# Side-chain replacements in a nanobody against a WGR domain protein

The target is a WGR domain-containing protein from Sirenicapillariaceae, possibly just one domain of it: MNATITTIRKVTLNFFDPSCNSNKVWIGTVTSDGKFIAEWGRVLEGSHRQSKTKQFPSISQAENELDKKIAEKLGLWLSIHRNR

The starting binder is a 116-residue nanobody: EVQLVESGGGLVQAGGSLRLFCAASGFTFSDYFVAWLRQAPGKRREWVALILENGSPFYADSVKDRFTISRDNAKNTVSLQMNSLKPEDTAIYFCARGDLNGILLWGQGTQVTVSS

The two are predicted to dock like this:
Amino acid sequence: MNATITTIRKVTLNFFDPSCNSNKVWIGTVTSDGKFIAEWGRVLEGSHRQSKTKQFPSISQAENELDKKIAEKLGLWLSIHRNR
Amino acid sequence: EVQLVESGGGLVQAGGSLRLFCAASGFTFSDYFVAWLRQAPGKRREWVALILENGSPFYADSVKDRFTISRDNAKNTVSLQMNSLKPEDTAIYFCARGDLNGILLWGQGTQVTVSS
């Protein structure tokens, strides 16, 4: 039996806009075997989650990809938030 | 009280530089991402740069290689070095901090005006 794969880091970003019935989530996960897993979809309808996995040579490289994706998502979200 | 205060804005000639500062009161930046955004008259607010809690910086394509965001833990500030400024960089610049659950705190903004 191979060693248990564990989660090194997991980040959940919630994109909630009740004015247009939008409640979406993006989840980024780095695992101990160096994978970066992105999942996204509607929060209330979890059966419609999409997923993409990318293998990296090291945990450190997978974490760099996670940071990059976090920044991309936050940047887009911040650009649509017009109110203070 | 918890607040962010921006400073360092002003009038500058095209091609010049400015350094903006975002100072935190009532909290430390350690658990937050911090972003700079800008809003020109009549335009939507757009993000410019952000720095994650682990110090990783990211930039919008329009400012990449001209702007540098950095964190100063000793002063509890985040700064934005803006080089090679262009008239289209004219805007009110805001800093914001947030956590990854979408809770944001915004500053009041600082005006940057780049003249030809």
């Amino acid at each position: 039996m191979n060693a248990t794969i564990t989660t090194i880091r997991k980040v959940t970003l919630n994109f909630f806009d009740p004015s247009c019935n939008s409640n979406k989530v993006w989840i980024g996960t780095v695992t101990s075997d160096g994978k970066f897993i992105a999942e996204w979809g509607r929060v209330l309808e979890g059966s419609h989650r999409q997923s993409k996995t990318k293998q990296f040579p090291s945990i450190s490289q997978a974490e760099n990809e996670l940071d990059k994706k976090i920044a991309e998502k936050l940047g887009l979200w911040l650009s649509i938030h017009r109110n203070r | 009280e918890v607040q962010l205060v921006e400073s360092g804005g002003g009038l500058v000639q095209a091609g010049g530089s400015l350094r903006l500062f975002c100072a935190a009161s009532g909290f430390t930046f350690s658990d937050y991402f911090v972003a700079w955004l800008r809003q020109a008259p009549g335009k939507r607010r757009e993000w410019v740069a952000l720095i994650l809690e682990n110090g990783s910086p990211f930039y919008a394509d329009s400012v990449k290689d001209r702007f540098t965001i950095s964190r100063d833990n000793a002063k509890n500030t985040v700064s934005l070095q803006m080089n090679s400024l262009k008239p289209e960089d004219t805007a009110i610049y805001f800093c914001a901090r947030g956590d990854l659950n979408g809770i944001l705190l915004w500053g009041q903004g600082t005006q940057v005006t780049v003249s030809s």

The site of interest on the target takes in a strand (Arg9 to Phe15), a helical stretch (Asp67 to Ile80) and the loop that follows (His81 to Arg84). Numbering runs sequentially along each chain and follows no antibody scheme. The structures and outcomes here are computed predictions, unverified by measurement. The starting nanobody cannot be placed on the target with confidence, and it serves as the best design so far until a trial beats it.

1. Say we put L104D into the binder's CDR3. Gain, loss or no real change in predicted binding? Result: Loss. An oily side chain gives way to a short, negatively charged one, which is generally costly to bury. Neither version has a reliable placement on the target, so no particular contact can be blamed.

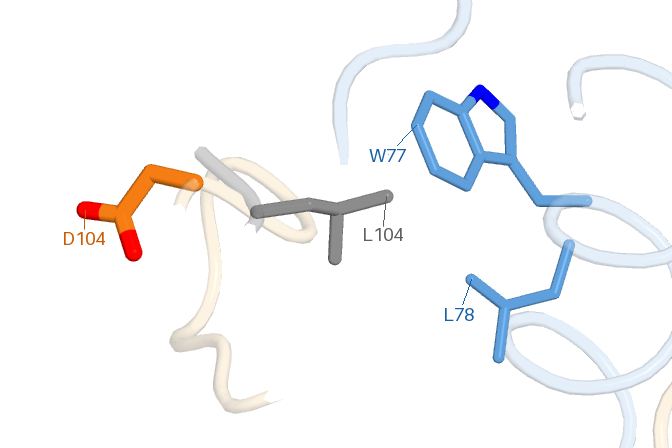
L104D beside target Trp77 and Leu78, with the old side chain in gray, the new one in orange and target residues in blue. Only one of the repeated predictions is pictured each time, with dashes for its possible hydrogen bonds; a bond that most other predictions lack is treated as absent in the text.

2. Predicted gain, loss or no change from F58M, in CDR2? Result: Loss. Methionine keeps the position hydrophobic but trades a rigid ring for a flexible chain. The binder's position remains uncertain, which leaves the cause open.

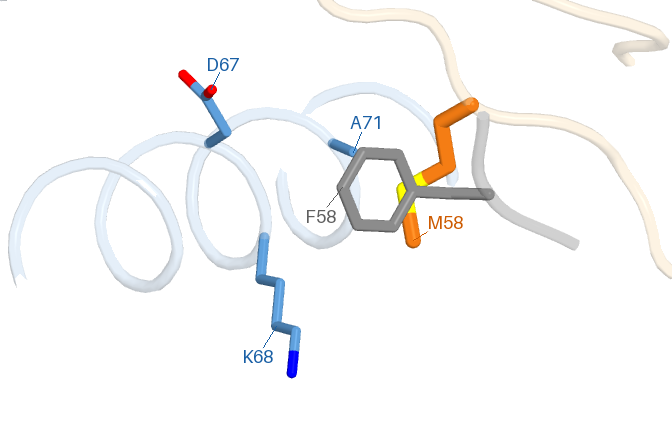
F58M with target Asp67, Lys68 and Ala71.

3. If F33Y in CDR1, plus L50M and L52V in CDR2, were the only differences from the best design so far, would predicted binding stay the same? Result: No, it would decrease. These replacements add a hydroxyl, remove a branch and shorten a side chain, respectively. No dependable binding mode emerges, and their effects cannot be separated.

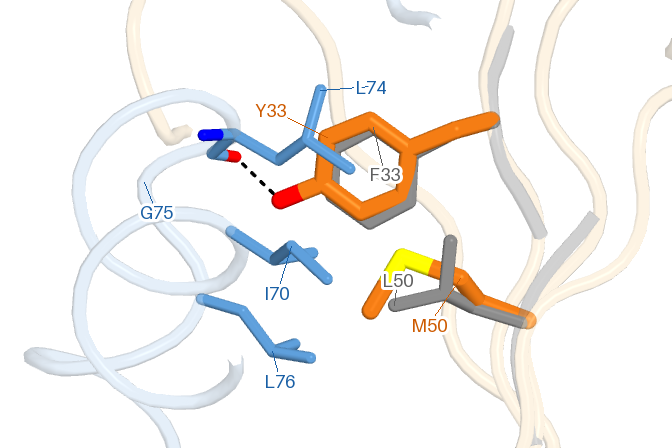
L50M and F33Y near target Ile70, Leu74, Gly75 and Leu76, with the old binder laid onto the new pose.

4. What's the likely effect of L50F in CDR2, together with L100V and L104R in CDR3? Result: Likely a loss in binding. The binder's three leucines become a ring, a smaller branch and a long positive side chain. There are still no trustworthy contacts to show which matters.

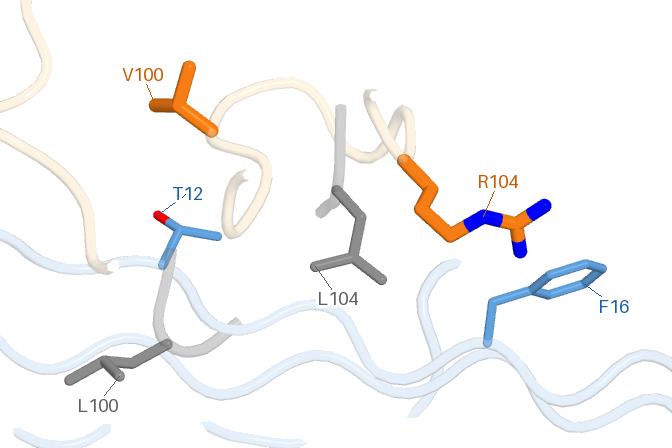
L100V and L104R near target Thr12 and Phe16, with the old binder laid onto the new pose.

5. Say we introduce L50Y and N54H in CDR2, and G102I in CDR3. Which way does predicted binding go? Result: Down. All three add bulk, and isoleucine also restricts a backbone that glycine leaves flexible. The model again fails to settle on a placement, so the reason is unclear.

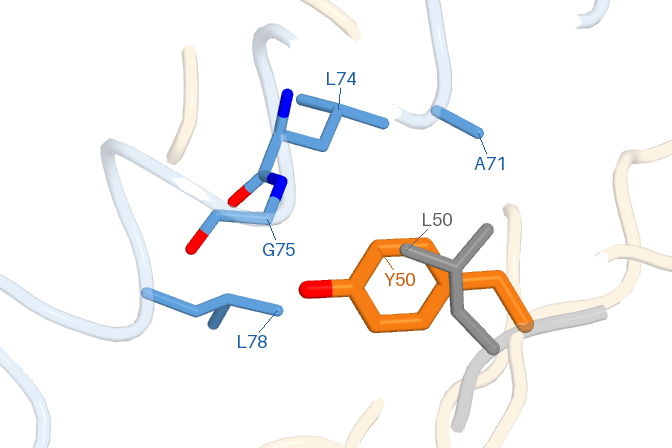
L50Y with target Ala71, Leu74, Gly75 and Leu78.

6. Predicted gain, loss or no change from L50Y alone? Result: Loss. Tyrosine at binder position 50 is unfavorable even without its two companions, though the uncertain structure cannot say why. The starting sequence remains the best design so far.

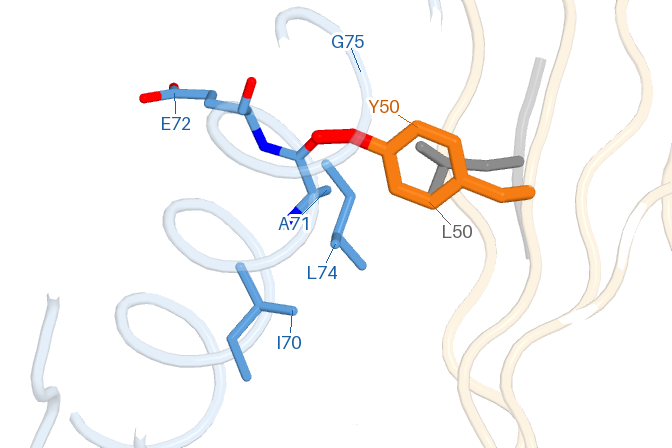
L50Y with target Ile70, Ala71, Glu72, Leu74 and Gly75.

7. If L100Y in CDR3 were the only difference, would predicted binding stay the same? Result: No, it would increase greatly. The binder now takes up a well-defined position. Its Tyr100 rests against target Val11 and Leu13 on the strand and Ile70 and Leu74 on the helix, while its backbone hydrogen-bonds to the backbone of target Asn14. A broad ring probably spans this hydrophobic patch better than leucine can, anchoring the loop. L100Y is carried forward.

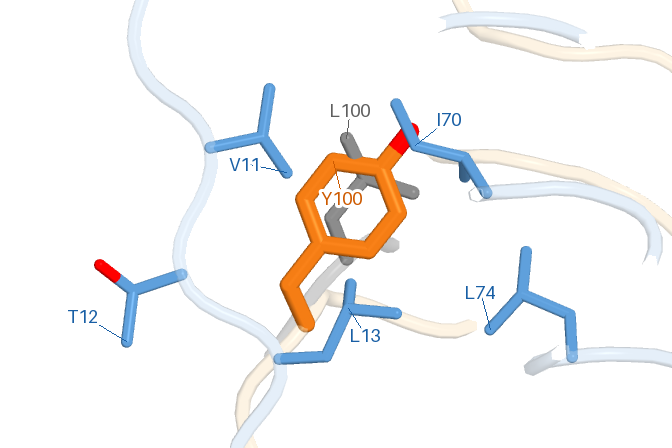
L100Y with target Val11, Thr12, Leu13, Ile70 and Leu74.

8. What's the likely effect of S56A and F58Y in CDR2, with G102A in CDR3? Result: Likely a large loss in binding. Beforehand, binder Ser56 hydrogen-bonds to target Asp67, binder Phe58 lies across target Asp67, Lys68 and Ala71, and binder Gly102 grazes target Asn14 and Trp77. Afterward, the placement is no longer reliable. Removing one hydroxyl, adding another or stiffening CDR3 could each contribute.

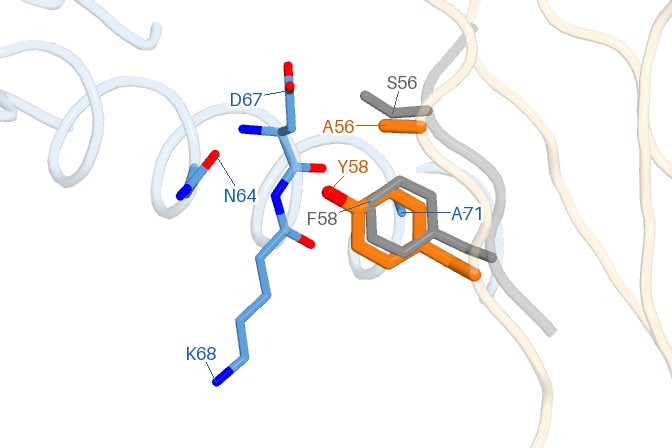
F58Y and S56A with target Asn64, Asp67, Lys68 and Ala71.

9. Say we make I103N in CDR3. Gain, loss or no real change in predicted binding? Result: Gain. Neither side chain makes lasting contact with the target, so the interface offers no explanation. Asparagine may suit a solvent-facing position or the shape of the loop better. I103N joins the best design so far.

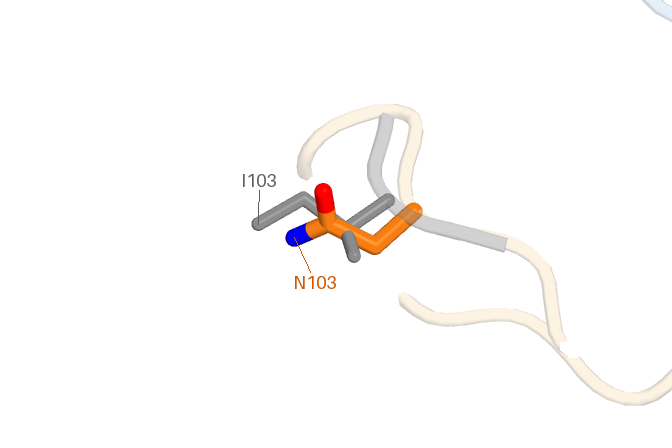
I103N, with no target residue close enough to draw.

10. Predicted gain, loss or no change from Y100G, G102E and L104H, all in CDR3? Result: A large loss. The binder no longer sits in a defined position. Glycine removes the ring that bridges the target's strand and helix, glutamate brings a charge near target Trp77, and histidine replaces a leucine that lies against target Trp77 and Leu78. Given trial 7, the missing ring is the natural suspect, but it is not tested alone.

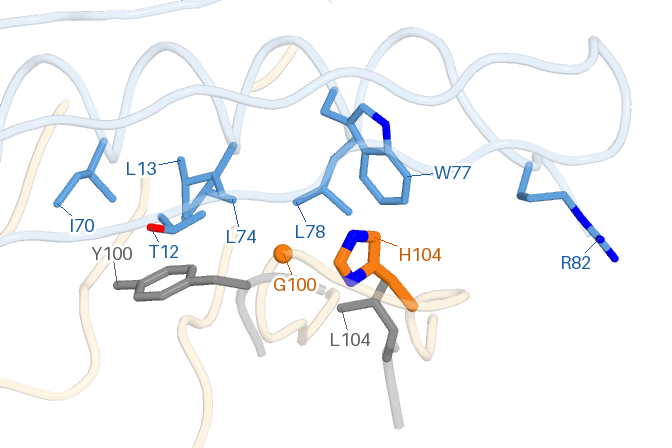
Y100G and L104H with target Leu13, Ile70, Leu74, Trp77 and Leu78.

11. If P57A in CDR2 were the only difference, would predicted binding stay the same? Result: Yes, about the same. Binder position 57 makes no consistent contact with the target in either form. Elsewhere, a salt bridge between binder Glu53 and target Arg9 disappears, suggesting that this pairing contributes little. Proline stays.

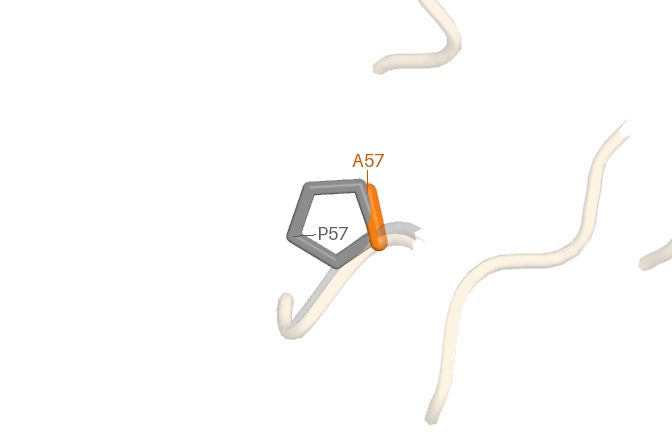
P57A, with no target residue close enough to draw.

12. What's the likely effect of L50W, N54R and F58W, all in CDR2? Result: Likely a large loss in binding. In the best design so far, binder Leu50 meets target Ala71 and Leu74, binder Asn54 hydrogen-bonds to target Asp67, and binder Phe58 covers the helix nearby. With three larger side chains, the model loses confidence in the arrangement. Crowding against the helix is plausible, though no single replacement can be blamed.

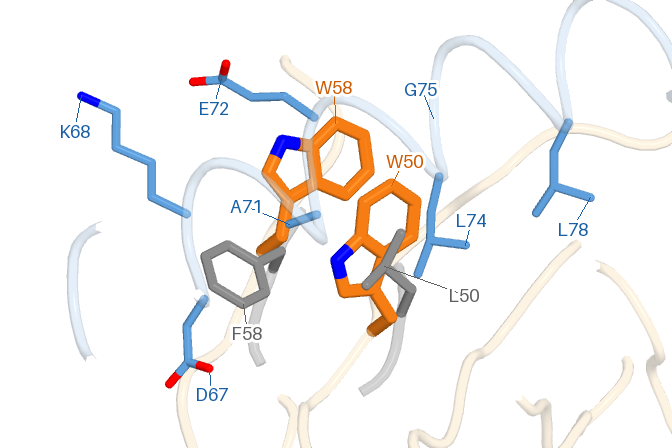
L50W and F58W with target Asp67, Lys68, Ala71, Leu74 and Gly75.

13. Say we put F33L into CDR1. What happens to predicted binding? Result: A large loss. Binder Phe33 presses against target Leu74, and with leucine in its place the whole binding mode becomes uncertain. Hydrophobicity alone is evidently not enough here. The ring's reach or flat shape probably matters, perhaps also in supporting the binder's neighboring loops.

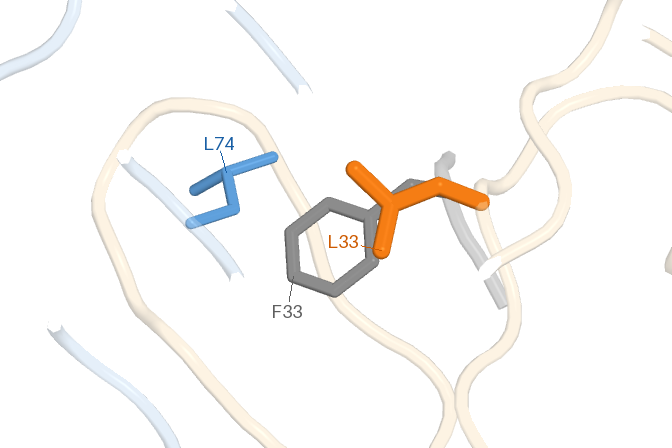
F33L with target Leu74.

14. Predicted gain, loss or no change from S56A and F58V in CDR2, with G102M in CDR3? Result: Gain. Binder Met102 reaches target Phe15, Leu74 and Trp77, where glycine made only glancing contact. Binder Ala56 still touches target Asp67, without the hydrogen bond, and binder Val58 keeps target Lys68 and Ala71 but lets go of Asp67. Target Leu78 exchanges binder Trp47 for binder Phe33 and Leu37, and its backbone gains a hydrogen bond from binder Arg45. Binder Glu53 and Asn54 lose their links to target Arg9 and Asp67. Added hydrophobic burial seems to outweigh the lost polar bonds, although the credit belongs to the set. It also shows that S56A, part of the loss in trial 8, is tolerated in other company. All three are kept.

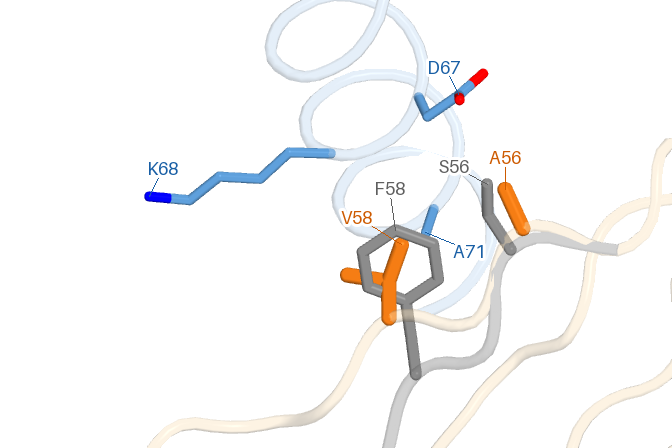
F58V and S56A with target Asp67, Lys68 and Ala71.

15. If S30G in CDR1, E53Q in CDR2 and Y100F in CDR3 were the only differences, would predicted binding stay the same? Result: No, it would increase. Binder positions 30 and 53 have no persistent target contact before or after. Binder Phe100 keeps tyrosine's hydrophobic partners and the backbone bond to target Asn14, so the hydroxyl appears dispensable. These unchanged contacts do not reveal the source of the gain. All three replacements are carried forward.

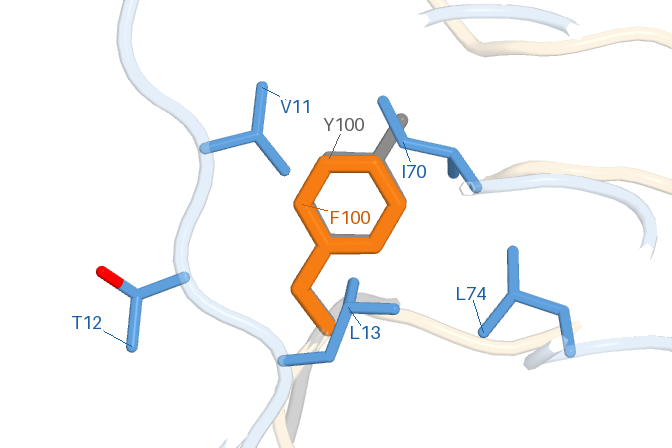
Y100F with target Val11, Thr12, Leu13, Ile70 and Leu74.

16. What's the likely effect of L52Y, in CDR2? Result: Likely a loss in binding. Like leucine, binder Tyr52 sits against target Asp67 and Ile70, and it adds hydrogen bonds to the backbone of target Asp67 and Ala71. However, binder Phe33 loses touch with target Leu78, and binder Trp47 loses a backbone hydrogen bond with target Ser79. The larger ring may shift the binder along the helix, costing more than the new bonds return. Leucine stays.

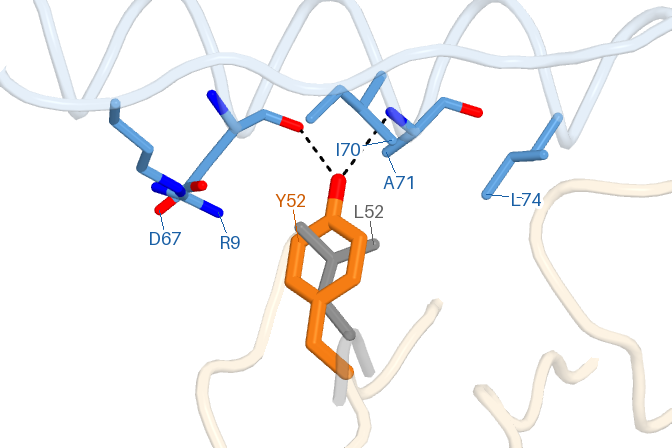
L52Y with target Arg9, Asp67, Ile70, Ala71 and Leu74.

17. Say we make N101K in CDR3. Gain, loss or no real change in predicted binding? Result: No real change. Binder Asn101 hydrogen-bonds to target Asn14, whereas lysine only brushes it. That bond seems to be worth little, perhaps because water can satisfy the same groups. Asparagine is retained.

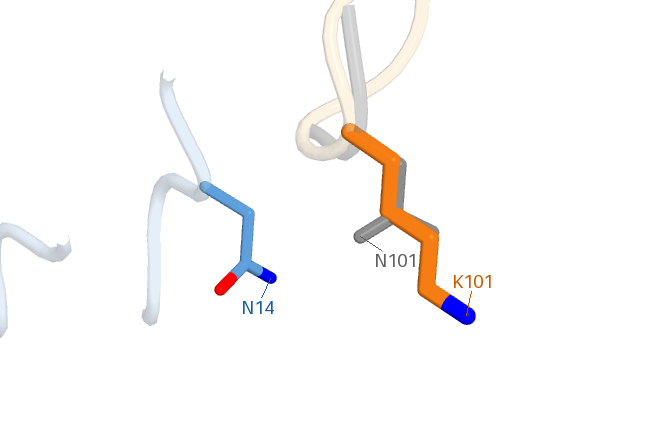
N101K with target Asn14.

18. Predicted gain, loss or no change from L50Q and L52N in CDR2, with N103D in CDR3? Result: A large loss. The binder's two leucines cover target Ala71, Leu74, Asp67 and Ile70 between them, while its Asn103 makes no regular contact. The variant cannot be placed reliably. Polar amides probably suit this largely oily helix face poorly, though the new charge at position 103 could also play a part.

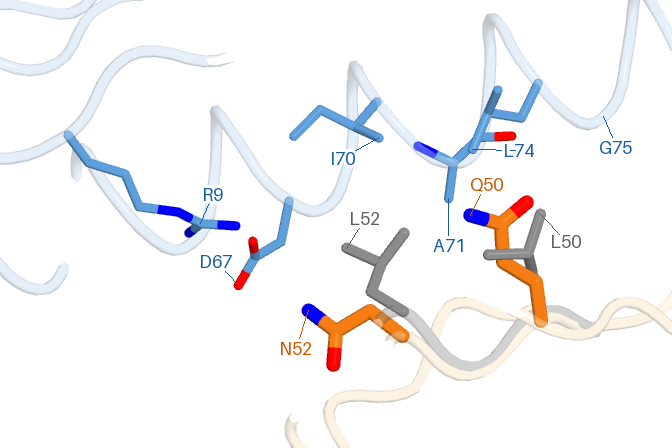
L50Q and L52N near target Asp67, Ile70, Ala71 and Leu74, with the variant laid onto the earlier design's pose.

19. If V58N in CDR2 were the only difference, would predicted binding stay the same? Result: Yes, about the same. Binder Asn58 keeps valine's contact with target Ala71 and drops the one with Lys68. This position apparently accepts a small polar side chain as readily as a small hydrophobic one. Valine stays.

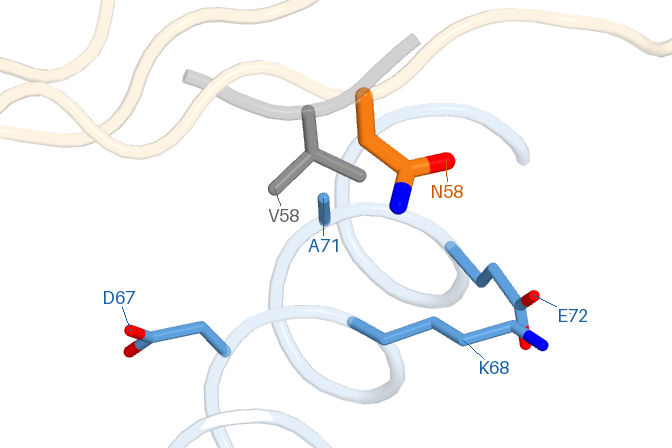
V58N with target Asp67, Lys68, Ala71 and Glu72.

The best design overall comes from trial 15. It carries S30G, E53Q, S56A, F58V, L100F, G102M and I103N, has a confidently modelled interface, and is predicted to bind far better than the start.

Its sequence is: EVQLVESGGGLVQAGGSLRLFCAASGFTFGDYFVAWLRQAPGKRREWVALILQNGAPVYADSVKDRFTISRDNAKNTVSLQMNSLKPEDTAIYFCARGDFNMNLLWGQGTQVTVSS

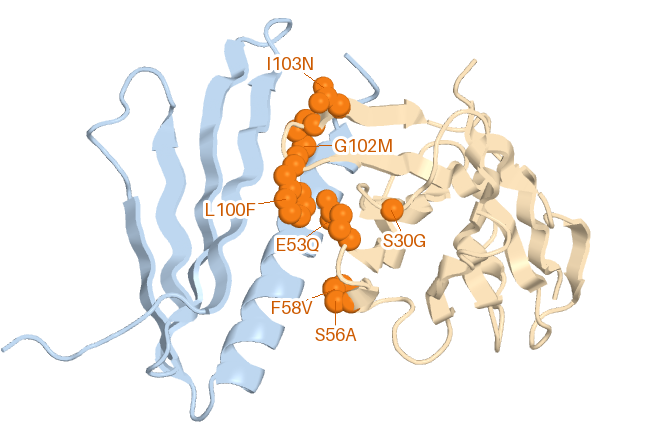
The whole final complex, with the target in pale blue, the binder in pale orange and side chains that differ from the start as orange spheres.

## What this target wants from a binder

The predictions favor hydrophobic coverage of the target's helix and adjoining strand. The clearest preferences are an aromatic ring at binder position 100, bridging target Val11, Leu13, Ile70 and Leu74, and phenylalanine at binder position 33, against target Leu74 and Leu78. Methionine at binder position 102 extends that coverage to target Phe15 and Trp77, although it is never tested alone.

In CDR2, the model favors leucines at 50 and 52, with compact side chains sufficing at 56 and 58. Binder Leu104 and the framework's Leu37 and Trp106 gather around target Leu78. Binder Trp47 lies against target Glu72 and Gly75, and binder Arg45 hydrogen-bonds to the backbone of target Leu78 and His81, despite the like charge of target Arg82 nearby. Away from the contacts, asparagine is preferred to isoleucine at binder position 103.

The predictions argue against shrinking the rings at binder positions 33 and 100, adding bulk at 50 or 52, and putting polar or charged groups at 50, 52 or 104, though some of that evidence comes from combined replacements or uncertain structures. Side-chain links to target Arg9, Asn14 and Asp67 appear expendable, and new hydrogen bonds are not expected to pay if they disturb the hydrophobic fit.